The target is a bacterial nucleic acid-binding protein with a PIN-like domain.

Target sequence: MKVVIDTNVIVSGLLKPFSPSGEIVRMVADGKIQICYDARILLEYDQVLRREKFGFDPSLVAILMDLIKEIGLCSTGSPLKIHLPDQADEMFVEAASDSQCRILITGNGKHFPQKACGNVKVLTPRDFLVFFTRCE

Starting minibinder sequence: QRRREDLEEAMSSFLRRRARRRRRRERRERHHHRDRGDERGEKRERLAERLVVLALPMIKHGEPGNFFAELLFDILESLFEQEEEEERRRR

Predicted complex (target, then binder):
Amino acid sequence: MKVVIDTNVIVSGLLKPFSPSGEIVRMVADGKIQICYDARILLEYDQVLRREKFGFDPSLVAILMDLIKEIGLCSTGSPLKIHLPDQADEMFVEAASDSQCRILITGNGKHFPQKACGNVKVLTPRDFLVFFTRCE
Amino acid sequence: QRRREDLEEAMSSFLRRRARRRRRRERRERHHHRDRGDERGEKRERLAERLVVLALPMIKHGEPGNFFAELLFDILESLFEQEEEEERRRR
Repeated sequence: MKVVIDTNVIVSGLLKPFSPSGEIVRMVADGKIQICYDARILLEYDQVLRREKFGFDPSLVAILMDLIKEIGLCSTGSPLKIHLPDQADEMFVEAASDSQCRILITGNGKHFPQKACGNVKVLTPRDFLVFFTRCE
Repeated sequence: QRRREDLEEAMSSFLRRRARRRRRRERRERHHHRDRGDERGEKRERLAERLVVLALPMIKHGEPGNFFAELLFDILESLFEQEEEEERRRR
């Protein structure tokens, strides 16, 4: 199953391993789901994960970026003419629109009104875990 | 979540298994030309070594971020498990 993951899910999963976000990052690590990305998304992951307030080791962040490239699926996200509350979030919908699974996992569902996201299924980590169980 | 001692042993055992596989591959390659698949395998081995060298001191000293290192190790194990399964299928 191929998914686009909002940066906040990765951050939350690393900070709170036993949360729904923590389960999502473990599922990526176990190969149960495949993370889809493009260059814009990787750049945001790298910049956000290096913020001092999170306390992540920069060398571990660098290794994570390299590992995402090894296990993930690079997508060519085409620009969409969409308007989201935060313009920086549009790349996640664009990348998910090019994926065969059309799923975006985010902790900030309010930033992704369904009308603006077309046929991309926007799920919280908890709702995705329920969805994934039903697909098994 | 793994205990600290169990994770340390898992990382050490993983490195020993990868070193053994690398030696077997190198013996075979002395008889044949290297192929292009070796470059991707070498990158993954370097990533594994970088992670374990960085993570072992953190685990031994009880430093914050042990889950982050554990997550990365699980990714590497999954990658190499897939590689081993693919090799078995080709036999």

All structures and binding effects described here were computed, and none was measured.

## Variant 1: positions 67 and 68

p.Phe67Leu/p.Phe68Val replaced neighbouring aromatics on the binder's third helix. Phe67 had rested against the target's Leu14, Pro17 and Arg26, and Phe68 against its Leu14, Phe56, Leu60, Val61 and Leu64. The variant was expected to be a much weaker binder than the starting sequence, which remained the working design. It could not be placed reliably on the target, perhaps because shrinking both rings left too much hydrophobic surface unfilled.

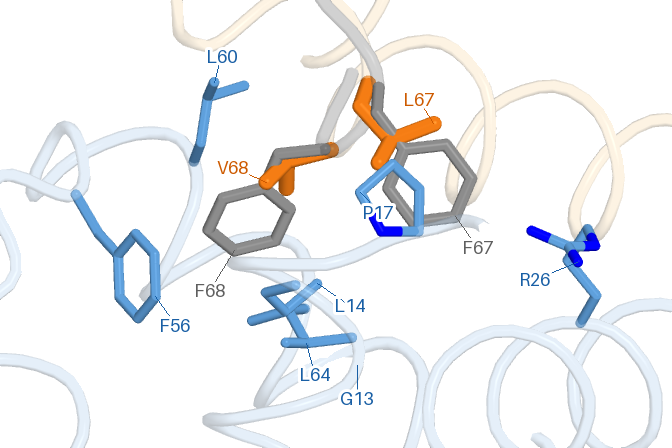
p.Phe67Leu/p.Phe68Val near target Leu14, Pro17, Arg26, Phe56 and Leu60, with old side chains gray, new ones orange and target residues blue. The close-ups each come from a single predicted structure, whose polar contacts are dashed; some don't hold up in repeat predictions, and the text doesn't count them.

## Variant 2: positions 50 and 72

Before p.Arg50Leu/p.Leu72Ile, Arg50 on the binder's second helix touched target Ile63 and formed a salt bridge with Asp66, while Leu72 lay among target Leu60, Ile63, Leu64 and Leu67. The modelled interface deteriorated sharply, leaving no dependable binding position. Leucine cannot form the salt bridge, and β-branched isoleucine may have fitted the helix poorly; either could have been responsible.

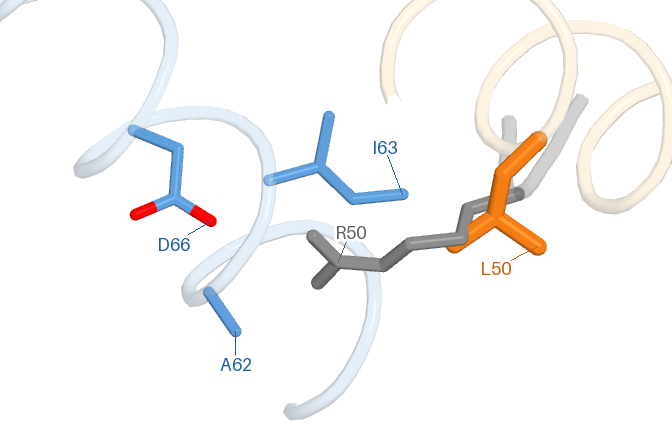
p.Arg50Leu, overlaid on the working design's pose, beside target Ala62, Ile63 and Asp66.

## Variant 3: positions 68 and 91

p.Phe68Tyr/p.Arg91Gln added a hydroxyl to the ring lying between target Leu14, Phe56 and Leu60, and changed the binder's C-terminal residue, which made no regular contact. A far weaker binder was predicted, with an uncertain placement. The hydroxyl was the likelier cause, since burying a polar group among hydrophobic side chains is costly.

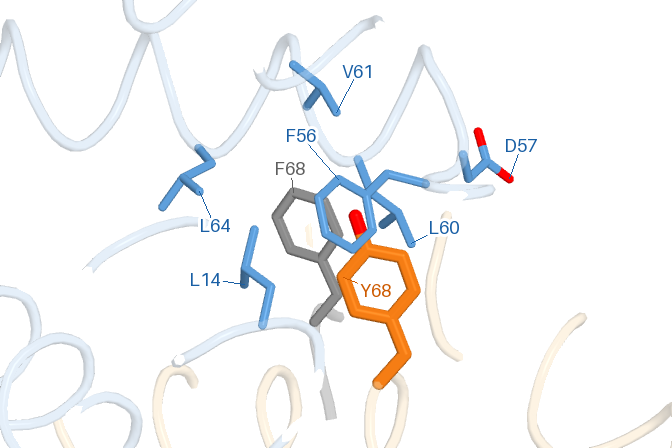
p.Phe68Tyr among target Leu14, Phe56, Leu60, Val61 and Leu64.

## Variant 4: positions 44 and 67

p.Arg44Val/p.Phe67Met altered an arginine paired with target Glu70 and the ring against target Leu14, Pro17 and Arg26. The modelled interface deteriorated badly, and no trustworthy complex emerged. Valine has no charge to offer Glu70, and flexible methionine may have been a poor substitute for a flat, rigid ring.

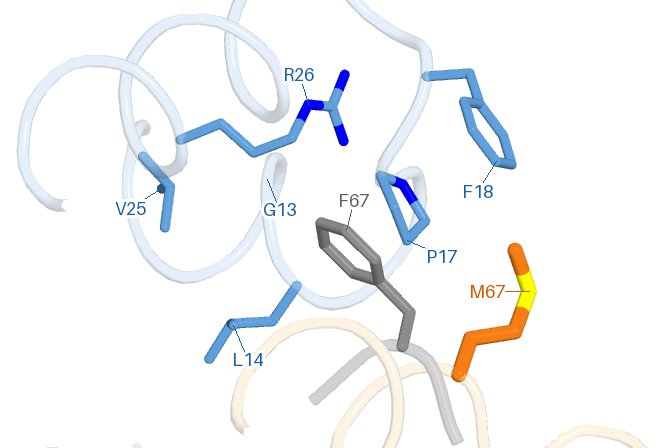
p.Phe67Met near target Leu14, Pro17, Val25 and Arg26.

## Variant 5: positions 51 and 67

In p.Leu51Met/p.Phe67Tyr, the leucine had touched target Ile63, and the phenylalanine target Leu14, Pro17 and Arg26. This variant was expected to be a weaker binder. Met51 still reached Ile63, and binder Arg40 gained a salt bridge with target Glu70, but Tyr67 kept only Leu14 and Pro17. The hydroxyl may have shifted the ring away from Arg26, although the methionine could also have contributed.

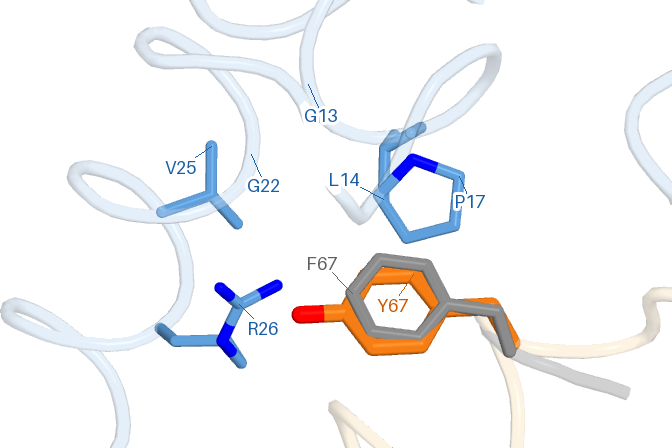
p.Phe67Tyr beside target Leu14, Pro17, Gly22, Val25 and Arg26.

## Variant 6: positions 1 and 69

p.Gln1Asn/p.Ala69Arg shortened the binder's N-terminal residue, which leaned on target Phe18, and enlarged a third-helix alanine that just grazed target Leu60. Predicted binding became much weaker, and the binder found no well-defined position. A long, charged arginine plausibly had no room beside the hydrophobic patch, though its effect could not be separated from the asparagine's.

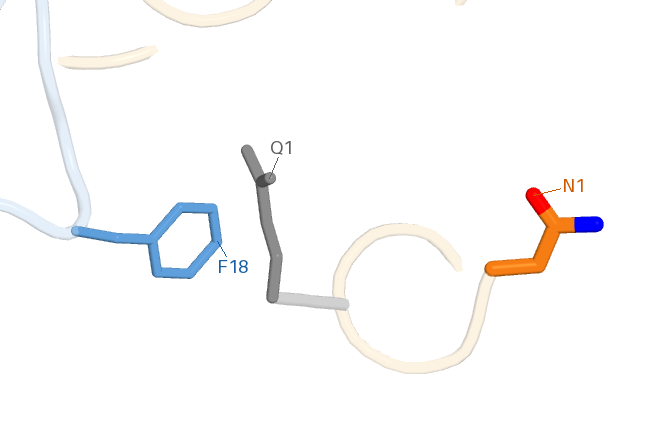
p.Gln1Asn, superposed on the working design's pose, next to target Phe18.

## Variant 7: positions 39 and 78

p.Glu39Gln/p.Ser78Asn changed a second-helix glutamate with no persistent target contact and a third-helix serine that brushed target Ala29, Asp30 and Gly31. The modelled interface improved, and this became the working design. Gln39 stayed clear of the target, Asn78 made the same light contacts, and binder Met58 lost touch with target Asp57. The contacts did not explain the gain.

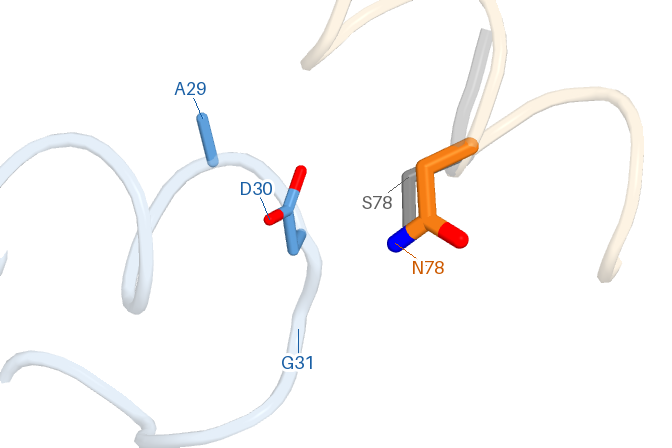
p.Ser78Asn beside target Ala29, Asp30 and Gly31.

## Variant 8: positions 51 and 71

p.Leu51His/p.Leu71Tyr put polar rings in place of two binder leucines, the first against target Ile63 and the second against target Val25, Arg26 and Ala29. The result was expected to be a much weaker binder and had no credible placement. Both sites may have been too tight or too nonpolar for such rings.

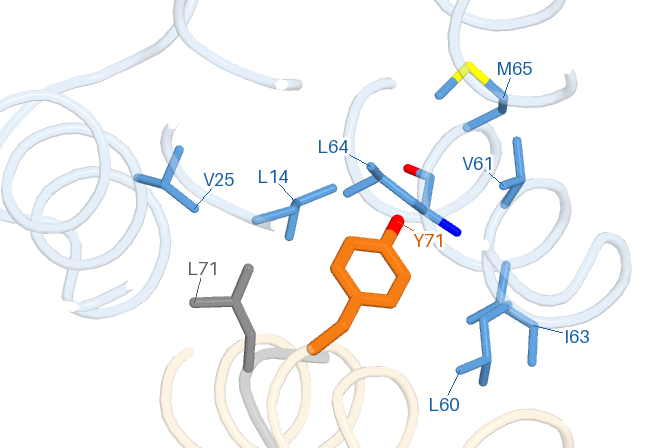
p.Leu71Tyr, overlaid on the working design's pose, with target Leu14, Val25, Leu60 and Leu64.

## Variant 9: positions 67 and 79

p.Phe67Leu/p.Leu79Phe removed the ring beside target Leu14, Pro17 and Arg26 and introduced one farther along the third helix, where Leu79 met target Ile71. Here the modelled interface deteriorated severely, and the arrangement of the complex was uncertain. Leucine at 67 had now accompanied a large loss with different partner mutations, suggesting that it covered this surface inadequately.

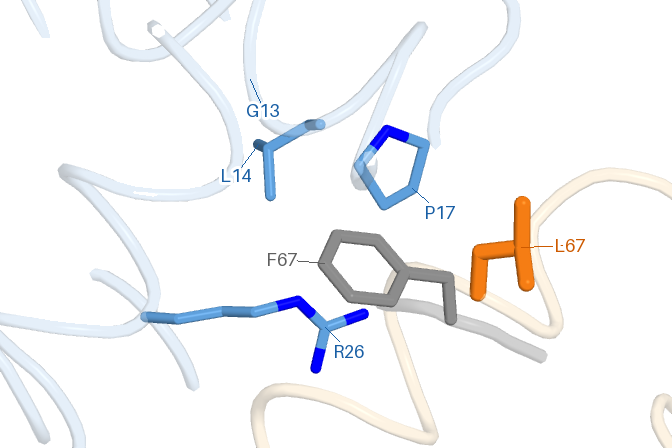
p.Phe67Leu near target Gly13, Leu14, Pro17 and Arg26.

## Variant 10: positions 47 and 50

Both binder residues changed by p.Leu47Asp/p.Arg50Ala faced target Asp66: Leu47 lay against it, and Arg50 formed a salt bridge with it while touching Ile63. The variant was expected to bind far more weakly and could not be positioned with confidence. Removing a positive charge and adding a negative one probably turned attraction to Asp66 into repulsion.

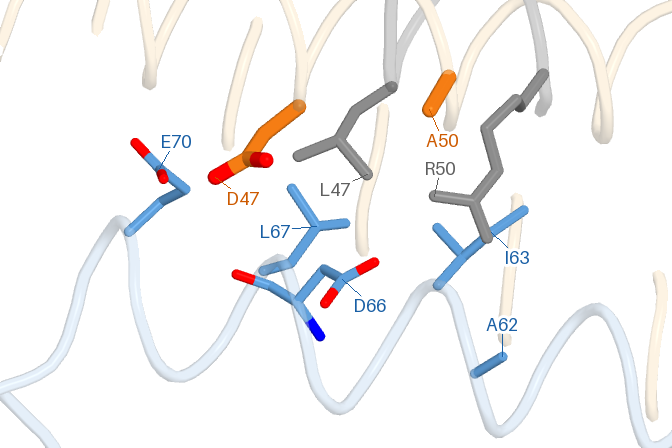
p.Leu47Asp/p.Arg50Ala, superposed on the working design's pose, opposite target Ile63, Asp66, Leu67 and Glu70.

## Variant 11: positions 43 and 51

p.Lys43Arg/p.Leu51Ala acted on the binder's second helix, where Lys43 formed a salt bridge with target Glu70 and Leu51 touched target Ile63. Expected to be a stronger binder, it became the working design. Arg43 kept the salt bridge and Ala51 still reached Ile63; binder Met58 regained target Asp57, while Arg50 let go of Ile63. Arginine may have paired better with the carboxylate, or alanine may have let the helix settle closer.

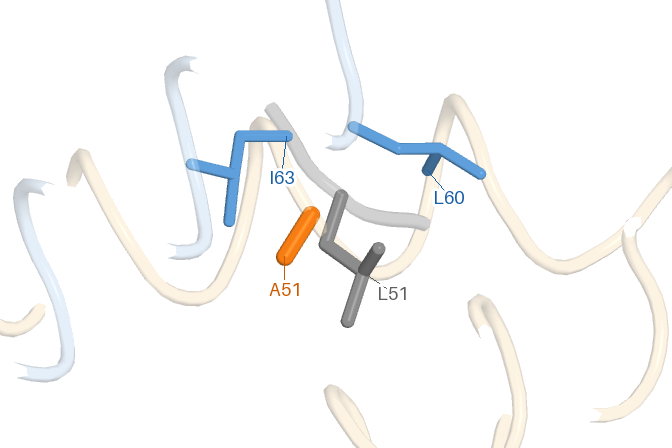
p.Leu51Ala beside target Leu60 and Ile63.

## Variant 12: positions 50 and 68

p.Arg50Asp/p.Phe68Asp placed acids at the binder's salt bridge to target Asp66 and at the ring surrounded by target Leu14, Phe56, Leu60, Val61 and Leu64. The modelled interface deteriorated drastically, with no reliable docking position. One aspartate would have faced a like charge and the other a hydrophobic pocket, so both were probably unfavorable.

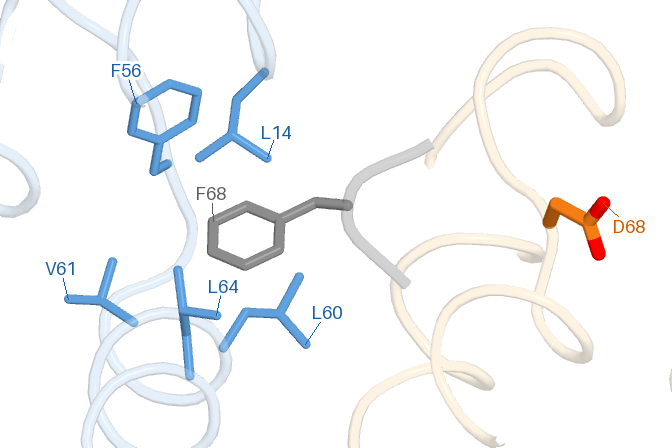
p.Phe68Asp, overlaid on the working design's pose, among target Leu14, Phe56, Leu60, Val61 and Leu64.

## Variant 13: positions 44 and 67

p.Arg44Tyr/p.Phe67Tyr replaced Arg44, which lay along target Glu70 and paired with its charge, and Phe67, which by now touched target Val25 as well as Leu14, Pro17 and Arg26. A much weaker binder was expected, and its placement was unresolved. The loss exceeded that of the earlier Tyr67 variant, hinting at an added cost from replacing Arg44, though the backgrounds differed.

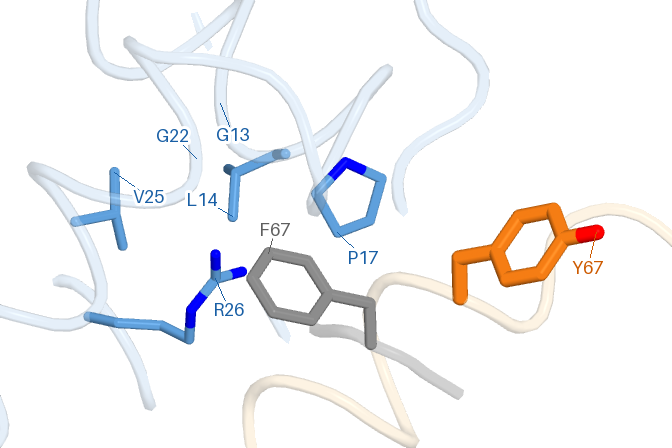
p.Phe67Tyr near target Leu14, Pro17, Val25 and Arg26.

## Variant 14: positions 68 and 79

p.Phe68Leu/p.Leu79Trp shrank the residue in the pocket around target Leu14 and Leu60, and enlarged one that only skimmed target Glu70 and Ile71. The modelled interface was essentially unchanged in quality, and the working design was kept. Leu68 held target Leu14, Leu60 and Leu64 but not Phe56 or Val61, while Trp79 spread over target Leu67, Glu70 and Ile71. Binder Arg44 lost Glu70 entirely, and Leu54 lost target Ser59. The tryptophan's extra packing may have offset these losses.

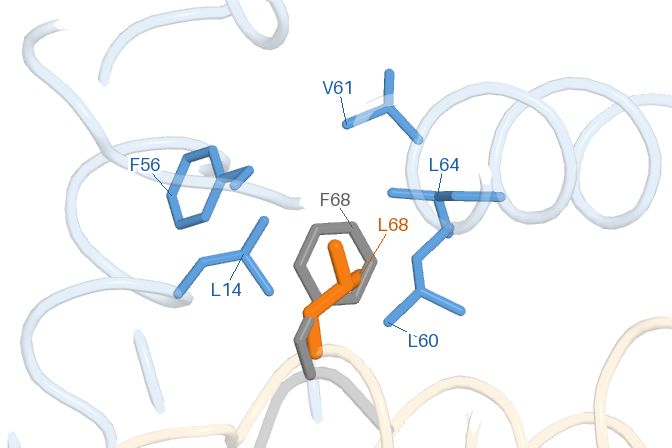
p.Phe68Leu among target Leu14, Phe56, Leu60, Val61 and Leu64.

## Variant 15: positions 67 and 79

p.Phe67Trp/p.Leu79Phe enlarged both the ring against target Leu14, Pro17, Val25 and Arg26 and the leucine at the fringe of target Glu70 and Ile71. Binding was predicted to be far weaker. Trp67 hydrogen-bonded to the backbone of target Gly13 but lost Val25, Phe79 reached target Leu67, Glu70 and Ile71, and binder Met58 left target Asp57. The contacts poorly explained so large a drop, though the indole may have been too bulky.

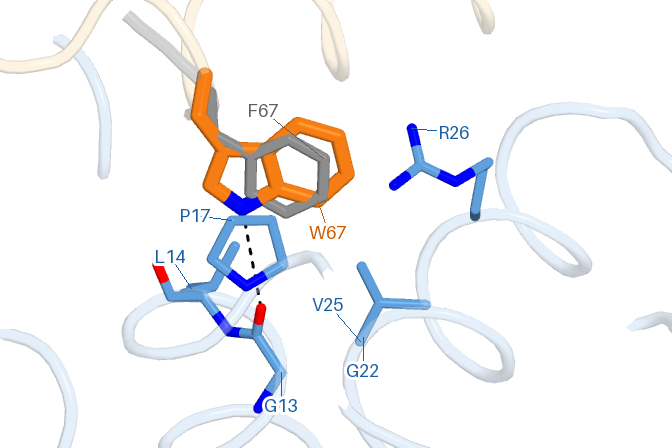
p.Phe67Trp beside target Gly13, Leu14, Pro17, Val25 and Arg26.

## Variant 16: positions 43 and 47

p.Arg43Glu/p.Leu47Gln reversed the charge paired with target Glu70 and put a polar side chain where leucine had covered target Asp66 and Leu67. The modelled interface deteriorated greatly. Glu43 made no lasting contact, and Gln47 scarcely reached Asp66. Binder Arg50 also lost its salt bridge, Arg44 its packing against Glu70, and Leu54 its contact with target Ser59. Repulsion and poorer packing seemed to have loosened much of the second helix's hold.

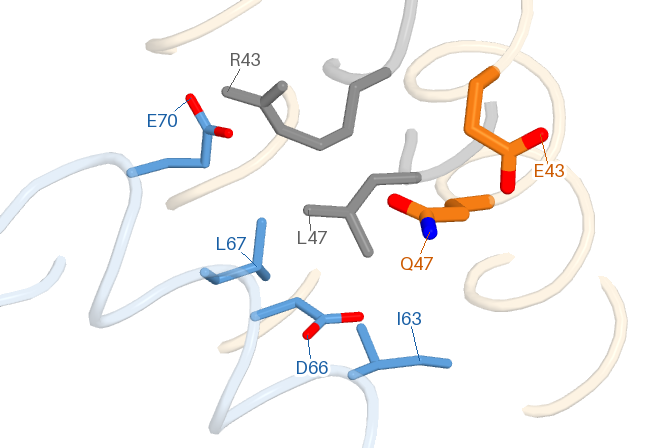
p.Arg43Glu/p.Leu47Gln opposite target Ile63, Asp66, Leu67 and Glu70.

## Variant 17: positions 67 and 68

p.Phe67Trp/p.Phe68Ile changed both rings flanking target Leu14, one otherwise facing Pro17, Val25 and Arg26, the other Phe56, Leu60, Val61 and Leu64. This was expected to be a weaker binder. Trp67 hydrogen-bonded to the Leu14 backbone but again lost Val25, Ile68 retained only Phe56 and Leu60, and binder Arg44 no longer lay along target Glu70. The hydrogen bond apparently did not make up for the reduced packing.

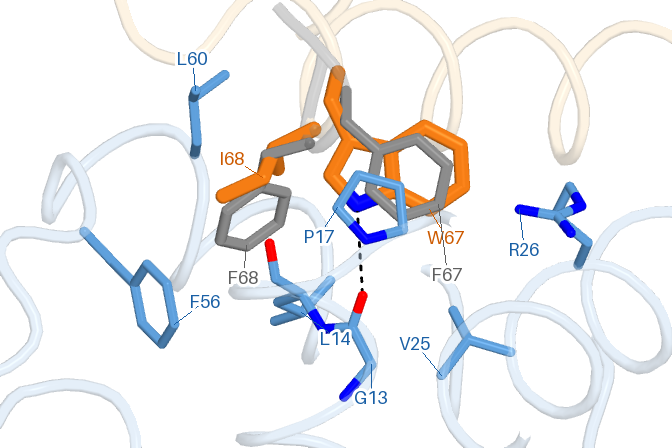
p.Phe67Trp/p.Phe68Ile near target Leu14, Pro17, Arg26, Phe56 and Leu60.

## Variant 18: positions 3 and 44

p.Arg3Leu/p.Arg44Met removed two binder arginines, one near the N-terminus without regular target contact and one paired with target Glu70. A large deterioration of the modelled interface followed. Leu3 stayed off the target and Met44 only grazed Glu70. Binder Arg50 regained target Ile63, but Met58 lost Asp57 and Phe67 lost Val25. Since variant 14 had tolerated losing this salt bridge with arginine still present, the positive charge near the acidic surface may have mattered more than the exact pairing.

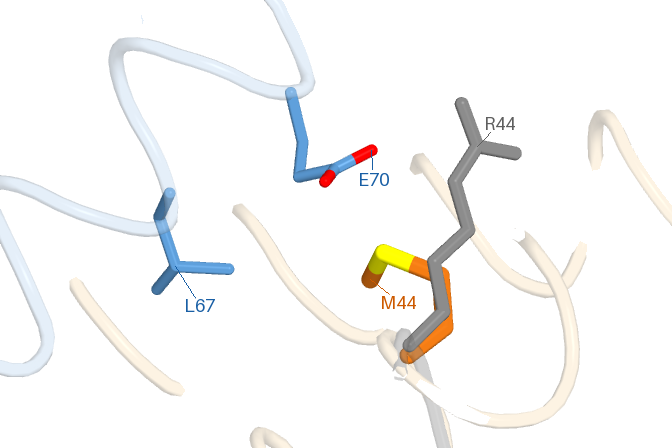
p.Arg44Met beside target Leu67 and Glu70.

## Variant 19: positions 1 and 36

p.Gln1Ile/p.Arg36Glu replaced the N-terminal glutamine, by then only lightly touching target Phe18 and Arg26, and a second-helix arginine with no consistent target contact. The variant was expected to be a stronger binder and became the working design. Ile1 settled against Phe18, while Glu36 remained outside the interface. A hydrophobic side chain plausibly suited that aromatic ring better, although the charge reversal could have helped indirectly.

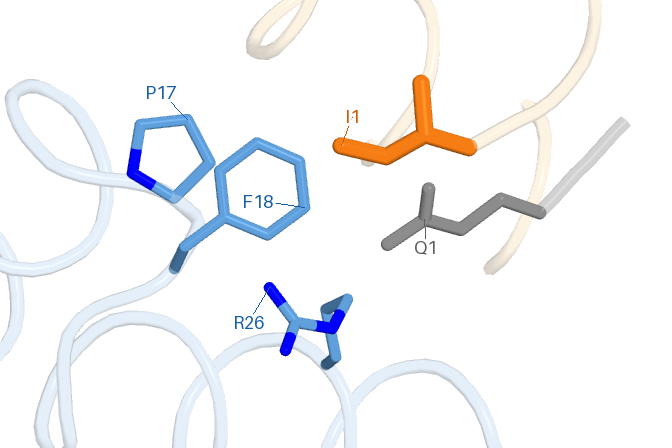
p.Gln1Ile near target Pro17, Phe18 and Arg26.

## The resulting design

Variant 19 was the best overall, carrying p.Gln1Ile/p.Arg36Glu/p.Glu39Gln/p.Lys43Arg/p.Leu51Ala/p.Ser78Asn. It was expected to be a much stronger binder than the starting design, and its interface was modelled with confidence.

Final sequence: IRRREDLEEAMSSFLRRRARRRRRRERRERHHHRDEGDQRGERRERLAERAVVLALPMIKHGEPGNFFAELLFDILENLFEQEEEEERRRR

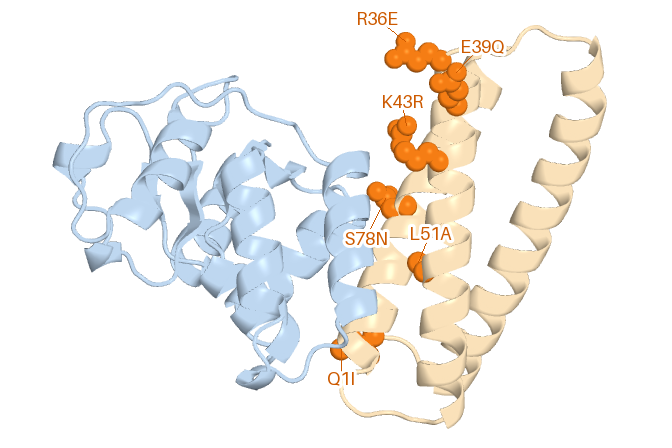
The final complex, with the target pale blue, the binder pale orange and side chains that differ from the start as orange spheres.

## What the predictions favored

The predictions favored a hydrophobic face on the binder's third helix. Phe67 covered target Leu14, Pro17, Val25 and Arg26, and every variant replacing it fared worse. Phe68 filled the neighbouring pocket, where leucine was tolerated alongside Trp79. Leu71, Leu72, Ile75 and Leu76 extended this face across target Ala29, Leu60, Ile63, Leu64, Leu67 and Ile71.

On the second helix, they favored arginines at 43, 44 and 50 opposite target Glu70 and Asp66, with nonpolar Leu47, Ala51, Leu54 and Met58 beside them. At the edges, the best design had Ile1 against target Phe18 and Asn78 against target Asp30. Mutations always came in pairs, so these individual preferences were inferences.

The predictions argued against polar or β-branched residues at 68, bulk at 69, polar rings at 51 or 71, and acids or lost positive charge facing target Asp66 and Glu70.